# Editing a nanobody against an Araneus ventricosus endonuclease/exonuclease/phosphatase domain-containing protein

Target, numbered sequentially: MGTFLSWNCRGIRSKLQDIKEMINNLQPVCIGLQETFLTSNIPLKLRGYNSVRKDAATGINHSGGVCILTSNLYPSSPLTLHTSLQAVAVKVHARTLVTVCSVYIPPRAVIGHHVLDN

Starting nanobody, numbered the same way: QVQLQESGGGLVQAGGSLRLSCAASGNISSIIVMGWYRQAPGKEREFVAGILSSGVIIYADSVKGRFTISRDNAKNTVYLQMNSLKPEDTAVYYCAVGSTLRFLRASGVDYWGQGTQVTVSS

Structure prediction before any mutation:
Amino acid sequence: MGTFLSWNCRGIRSKLQDIKEMINNLQPVCIGLQETFLTSNIPLKLRGYNSVRKDAATGINHSGGVCILTSNLYPSSPLTLHTSLQAVAVKVHARTLVTVCSVYIPPRAVIGHHVLDN
Amino acid sequence: QVQLQESGGGLVQAGGSLRLSCAASGNISSIIVMGWYRQAPGKEREFVAGILSSGVIIYADSVKGRFTISRDNAKNTVYLQMNSLKPEDTAVYYCAVGSTLRFLRASGVDYWGQGTQVTVSS
């Protein structure tokens, strides 16, 4: 049985050990992450996992960034999204074909959006 | 001792929605994960969804994209919004809590609710 994780981590770099422990204990199919606070020059490497990310714009006070970590055990490919939202999506060939989306909407909007598809 | 109070089960047509609630009370200081298991007739209990005190959310692949777990920390209550229900979702749904990630196996659950029946008709 595969699992799918979602986490608004508020700074992925300070949470890397937590992510590694979740990987070791759970071996999830995907981890959707929001508010990664990464810039383009900062690599993200996690053994056994591929990343697809969209970083927040440089030089603004608002932080964001989204990422999907997908296990190398499953074939996957990124999807191109035509949106201004901070969002990424991947197609994953797990037990079935699954589309996973990670999206971040800034807090002044009352409603947040999360991973939406199977 | 922890007490779990579930509500929200019932009968619904396929494609419909239900929302389950589970309120936890008692000695809950050691609980780090709250969530849901289900048991269909003739099957073992299976993990559905969980939410950790850190905010990490975990779904089984069978419900991903259809079910949403959330928590009200002030009330120590967890919710399961179940959308696009299928006949195969028919089961008794159990609120479950744990003090470790062994919670993702039924043998690692520390406390169980009494269960609420969900029936999805075709």

Nothing described here was made or tested in a lab: the structures, the rankings and the binding effects are all computed.

## G55N + I58V + Y59M

What happens when three neighbors in the binder's CDR2 loop change together? In the starting design, G55 only grazes the target's S6 and W7, I58 rests against T3 and L5, and the backbone of Y59 hydrogen-bonds with the backbone of F4. The edits bring in a polar side chain, a smaller greasy one and a flexible, non-aromatic one.

Result: the mutant ranks far lower, and the starting design remains the working design. The model no longer settles on a clear bound arrangement, so there are no new contacts to read. Nothing here separates the three edits, so the blame can't be assigned.

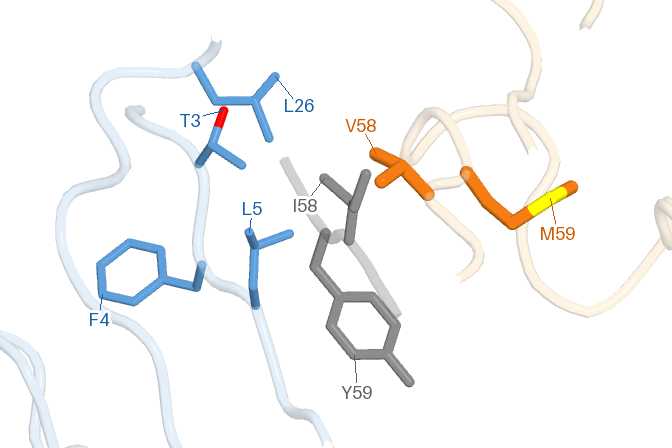
G55N + I58V + Y59M, showing the edits I58V and Y59M with target residues T3, F4, L5 and L26; old side chains are gray, new ones orange and the target's residues blue. Here and below, any dashes link polar atoms that lie close in one sampled model; the description keeps to bonds found in a majority of the models.

## G55H + I58W + Y59N

Do different side chains suit the same three positions? The old contacts are the same: G55 skims S6 and W7, I58 lies on T3 and L5, and Y59 pairs with F4 through its backbone. Now G55 gains a ring, I58 becomes a much larger aromatic residue, and Y59 becomes small and polar.

Result: the predicted effect is strongly negative, and the working design stays put. Again no dependable bound pose emerges. The bulk of W58 is one possible cause, but the edits came together and any of them could be responsible.

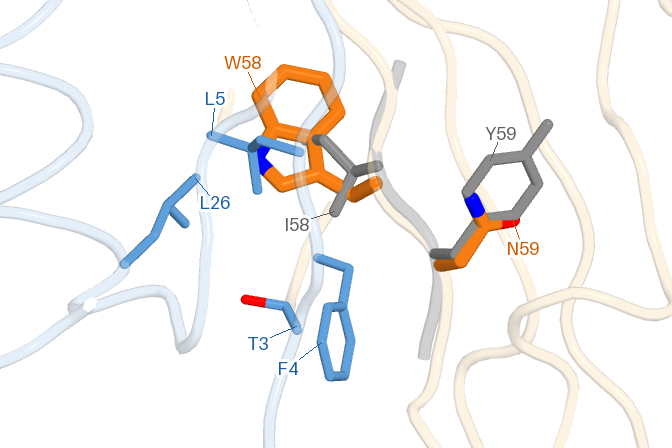
I58W and Y59N laid onto the earlier design's pose, with target residues T3, F4, L5 and L26.

## I58T

What does position 58 do with a more polar side chain? I58 is a greasy CDR2 residue set against the target's T3 and L5. Threonine is branched like isoleucine, but it is smaller and carries a hydroxyl group.

Result: the mutant underperforms badly in silico and is not carried forward. The model finds no reliable pose. Losing greasy surface next to L5 is a likely reason.

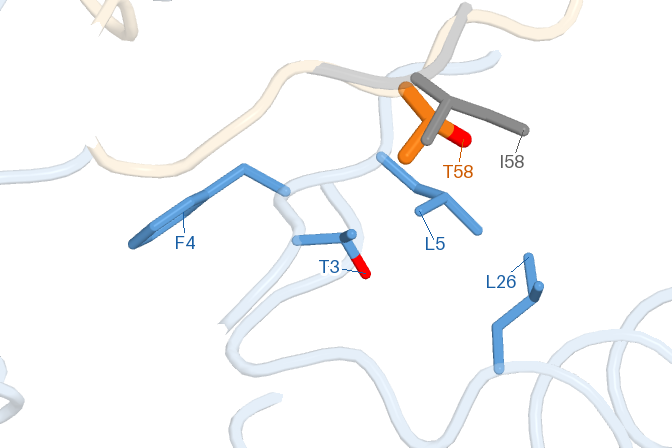
I58T laid onto the earlier design's pose, with target residues T3, F4, L5 and L26.

## A106P

Can an edit matter at a position that makes no lasting contact? A106 sits in CDR3, the binder's longest loop, and has no steady contact with the target.

Result: the mutant ranks higher, and A106P joins the working design. P106 has no steady target contact either, so the contacts don't explain the gain. Any benefit is presumably indirect.

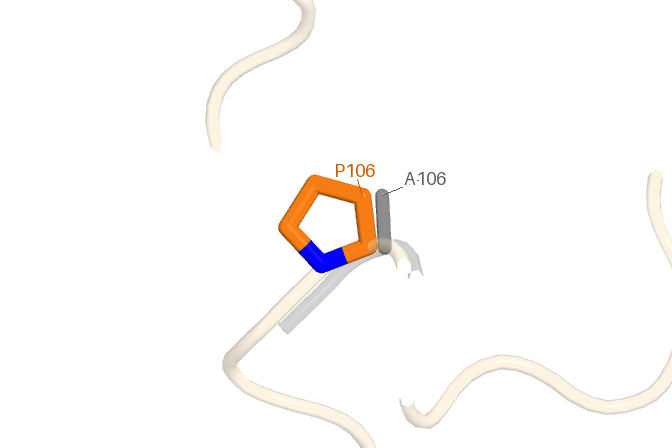
A106P in CDR3, where no target residue is close enough to be drawn.

## Y59R

Can Y59 give way to a charged residue? Its listed contact is a hydrogen bond between its own backbone and that of the target's F4. Arginine keeps a long side chain but swaps an aromatic ring for a positive charge.

Result: the mutant ranks far lower, and the working design keeps Y59. No trustworthy pose remains. The added charge may sit poorly beside greasy F4.

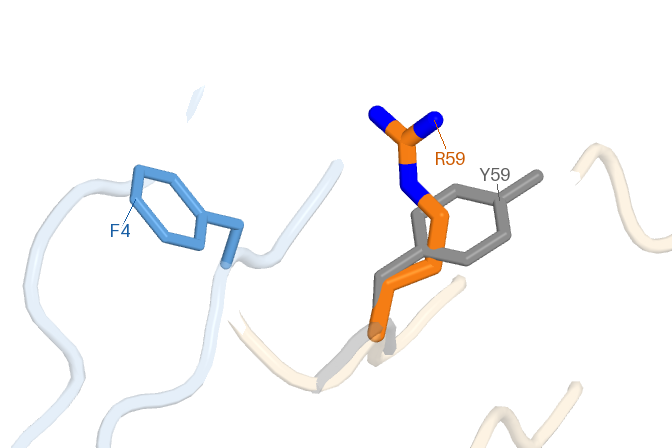
Y59R laid onto the earlier design's pose, with target residue F4.

## I58L

Is any greasy side chain of the right size enough at position 58? I58 lies against T3 and L5, and leucine has the same number of atoms, arranged in a different shape.

Result: the predicted effect is strongly negative, and I58 stays. The pose is lost here too. Since size and greasiness barely change, the shape of the side chain probably matters.

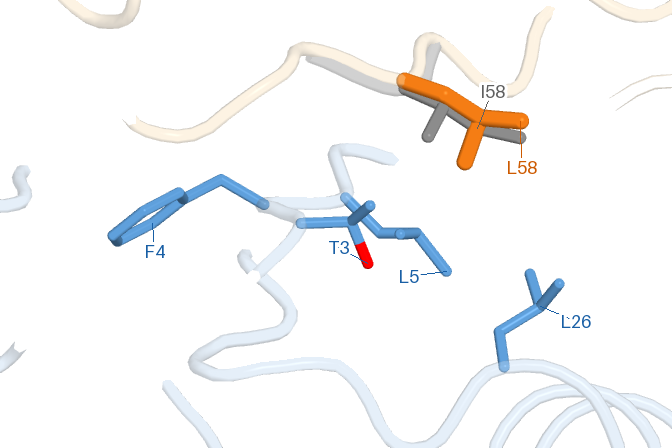
I58L laid onto the earlier design's pose, with target residues T3, F4, L5 and L26.

## L101I

What if the reverse swap is made in CDR3? L101 rests against the target's N25, which lies on a helix. Isoleucine is equally greasy and equally large, but it branches closer to the backbone.

Result: the mutant ranks far lower, and L101 is kept. The model offers no firm pose. As at position 58, shape looks like the likeliest difference.

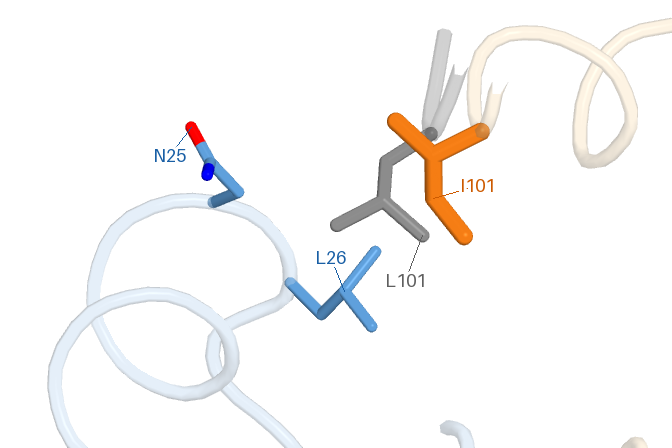
L101I with target residues N25 and L26.

## I57A

How much side chain does position 57 need? In CDR2, the backbone of I57 hydrogen-bonds with the backbone of the target's S6. Alanine leaves that backbone in place but removes most of the side chain.

Result: the mutant underperforms heavily in silico, and the working design is unchanged. No confident arrangement survives. The lost bulk probably matters, even though the listed bond belongs to the backbone.

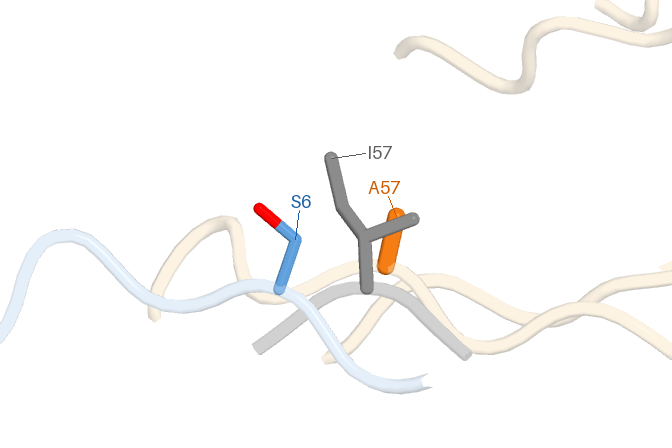
I57A laid onto the earlier design's pose, with target residue S6.

## Y59L

Does position 59 need its aromatic ring? Y59 pairs with F4 through its backbone, and leucine offers a smaller, uncharged, greasy side chain in place of the ring.

Result: the mutant ranks about level with the working design, which keeps Y59. L59 makes the same backbone-to-backbone hydrogen bond with F4. This suggests that the ring is not essential, whereas arginine's charge may be a problem.

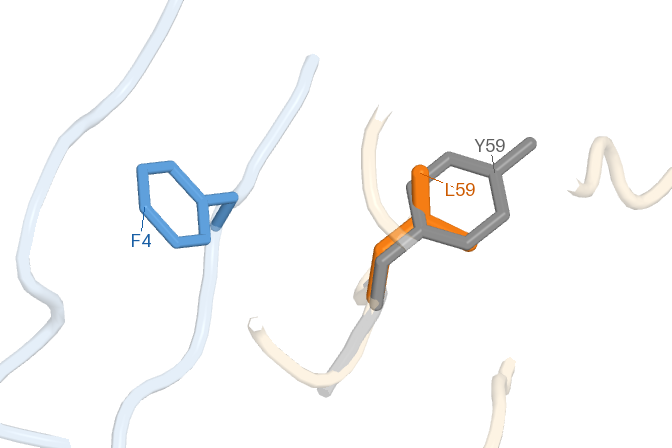
Y59L with target residue F4.

## S54F

Could a large aromatic residue make more of the target's W7? S54, in CDR2, is small and polar and touches W7 only lightly. Phenylalanine could in principle offer W7 a greasy, aromatic partner.

Result: the predicted effect is strongly negative, and S54 stays. No stable pose is predicted, so the hoped-for contact never appears. The bulky ring may simply be hard to fit here.

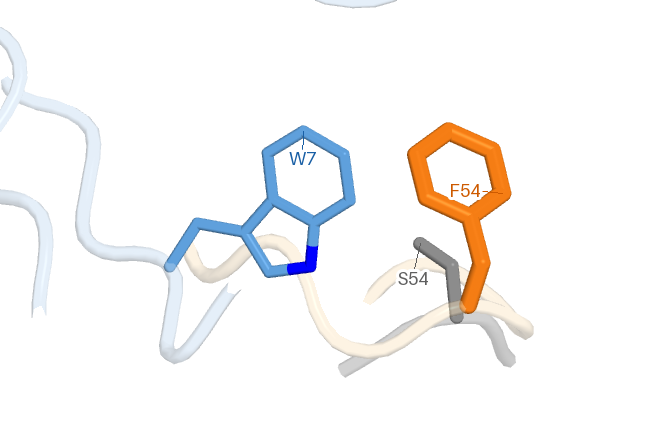
S54F with target residue W7.

## I58V

What does I58V do on its own? It appeared in the first mutant, alongside two other edits. Here I58 again lies against T3 and L5, and valine keeps the branched, greasy character with slightly less bulk.

Result: the mutant ranks far lower and is set aside. The model has no clear pose for it. In this version of the binder, the small loss of size may be enough to matter.

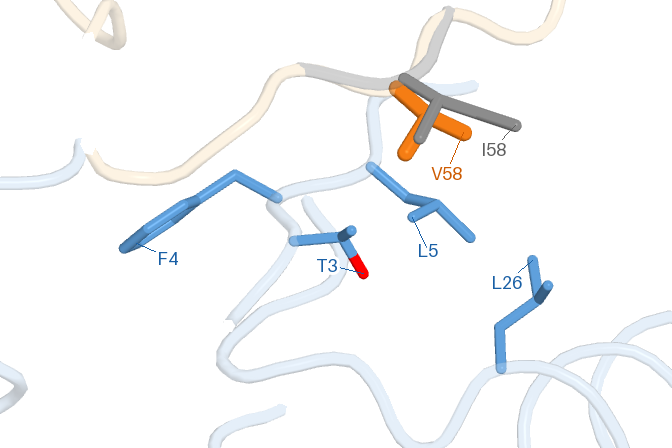
I58V laid onto the earlier design's pose, with target residues T3, F4, L5 and L26.

## L101V

Does a shorter side chain work at position 101? L101 sits against N25. Valine is greasy too, but smaller, and like isoleucine it branches close to the backbone.

Result: the mutant underperforms severely in silico, and L101 remains. The pose breaks down as it did with isoleucine. Both results fit a preference for leucine's shape.

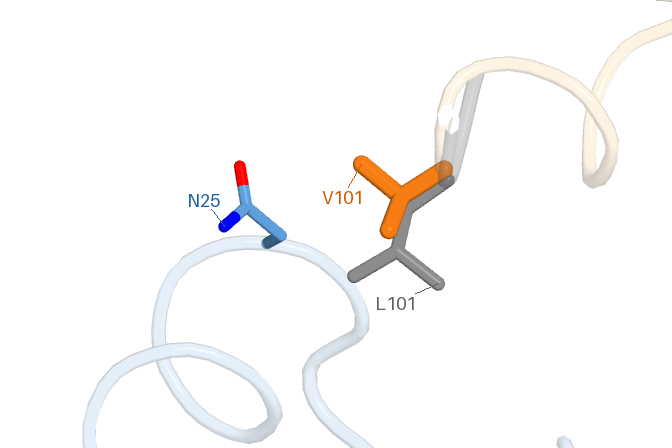
L101V with target residue N25.

## S54N

What does a somewhat larger polar residue do at position 54? S54 lightly touches W7 in the working design. Asparagine stays uncharged and adds an amide group.

Result: the mutant outperforms the working design in silico, so S54N is carried forward. The backbone of N54 now hydrogen-bonds to W7. That bond does not come from the new side chain, so any help from the amide is probably indirect.

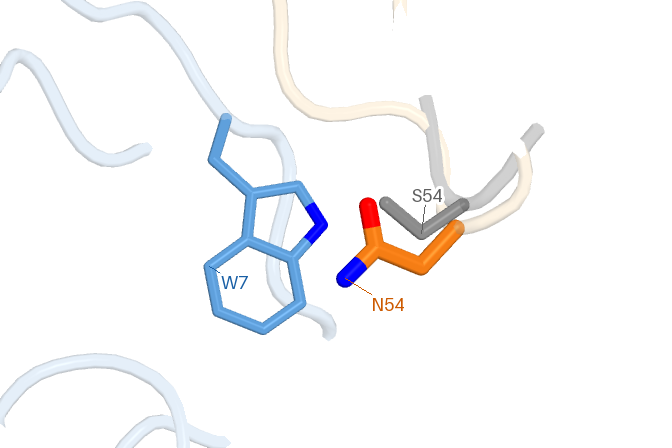
S54N with target residue W7.

## I57L

Does position 57 accept a different greasy shape? I57 holds S6 through a backbone-to-backbone hydrogen bond. Leucine keeps the bulk that alanine removed.

Result: the predicted effect is positive, and I57L enters the working design. L57 makes the same bond with S6, so the listed contacts don't explain the gain. They do fit the idea that this position needs a sizeable greasy side chain.

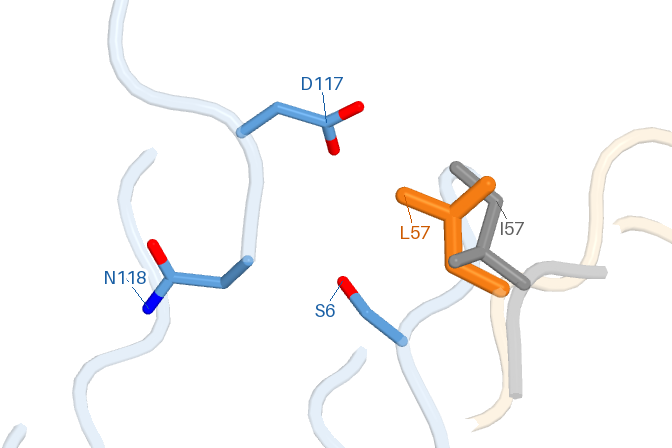
I57L with target residues S6, D117 and N118.

## I58V + R102K + G108Y

How does I58V fare with two CDR3 edits beside it? I58 lies against T3 and L5, while R102 and G108 have no steady target contact. R102K keeps the positive charge, and G108Y adds a large aromatic side chain.

Result: the mutant ranks higher, and all three edits are carried forward. V58 keeps its place against T3 and L5, K102 grazes N25, and Y108 still has no steady contact. Elsewhere in CDR3, L101 now also rests on E21, and F103 reaches L26. These added contacts may help, but no single edit can take the credit. I58V failed alone in an earlier version, and both its companions and the changed background could account for the difference.

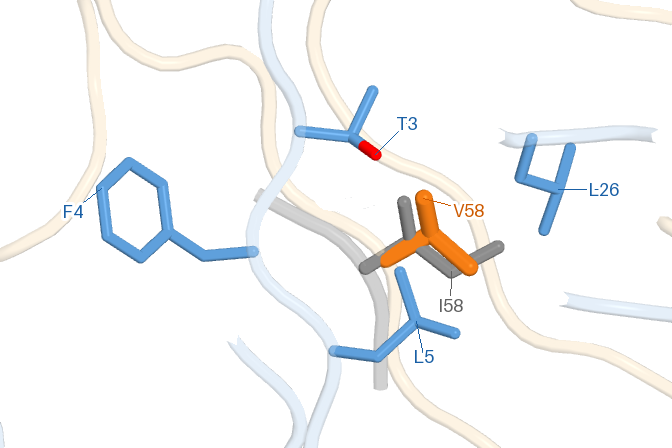
I58V, from the mutant I58V + R102K + G108Y, with target residues T3, F4, L5 and L26.

## N54M

Can a greasy side chain replace the amide at position 54? N54 hydrogen-bonds to W7 through its backbone and also lies against it. Methionine is longer, flexible and non-aromatic.

Result: the mutant ranks about even, so the working design keeps N54. M54 retains both contacts with W7 and adds one with the target's D18. A greasy side chain has little to gain from a charged aspartate, which may be why the extra contact brings no predicted benefit.

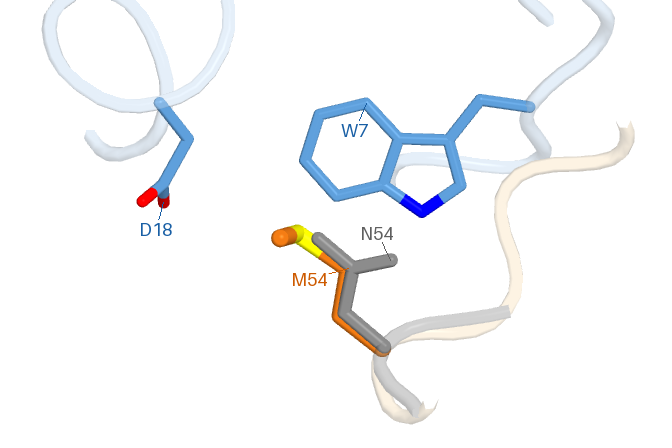
N54M with target residues W7 and D18.

## G55K

What does a long, positively charged side chain do at position 55? G55 merely brushes S6 and W7, and lysine gives it far more reach.

Result: there is no real change in rank, and G55 stays. K55 touches S6 and W7 just as lightly, so the added length and charge seem to find no useful partner.

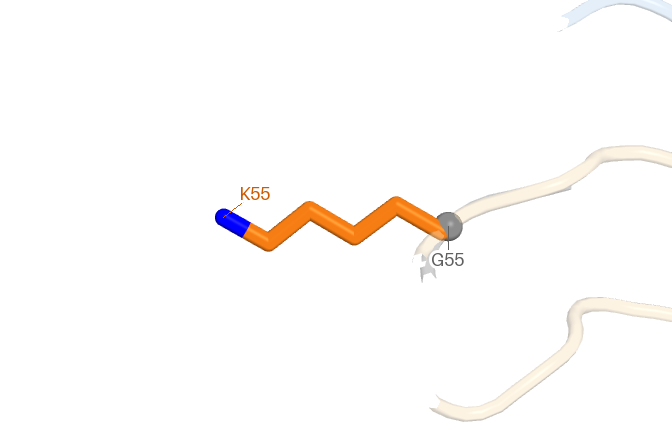
G55K in CDR2, where no target residue is close enough to be drawn.

## The final design

The best design carries S54N, I57L, I58V, R102K, A106P and G108Y, and it ranks far higher than the starting nanobody in silico.

Final nanobody: QVQLQESGGGLVQAGGSLRLSCAASGNISSIIVMGWYRQAPGKEREFVAGILSNGVLVYADSVKGRFTISRDNAKNTVYLQMNSLKPEDTAVYYCAVGSTLKFLRPSYVDYWGQGTQVTVSS

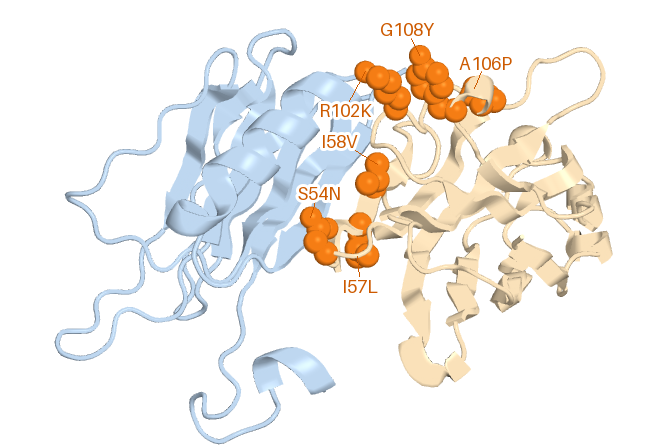
The whole final complex, with the target in pale blue, the binder in pale orange and the side chains that differ from the start as orange spheres.

## What this target wants from a binder

The predictions favor a CDR2 that runs along the target's first strand. The backbones of N54, L57, Y59 and D61 hydrogen-bond to W7, S6, F4 and G2 in turn. Side chains still matter: position 57 favors a sizeable greasy residue, with leucine ahead of isoleucine and alanine far behind. Position 59 accepts tyrosine or leucine but not arginine.

Position 58 fills a greasy spot against T3 and L5, and it is the most sensitive to context. Threonine, leucine and valine each fail there as single edits, yet valine is accepted alongside R102K and G108Y in a later background. The safest reading is to keep a branched, greasy residue and to retest it whenever its surroundings change.

At position 54, next to W7, asparagine does better than serine and methionine matches asparagine, while phenylalanine does badly. Position 55 gains nothing from lysine. Asparagine and histidine were tried there only within failed groups, so their own effects are unknown.

In CDR3, the predictions favor leucine at 101, against E21 and N25, over isoleucine or valine. F103 and L104 add greasy contacts with L26. The gain from A106P shows that an edit can matter without touching the target.

At the edges, F47 covers M1, V56 lies among L5, W7 and M22, and K64 rests on F4. D61 also hydrogen-bonds through its side chain to the backbone of R95. None of these residues was varied, so their importance is inferred from contacts alone.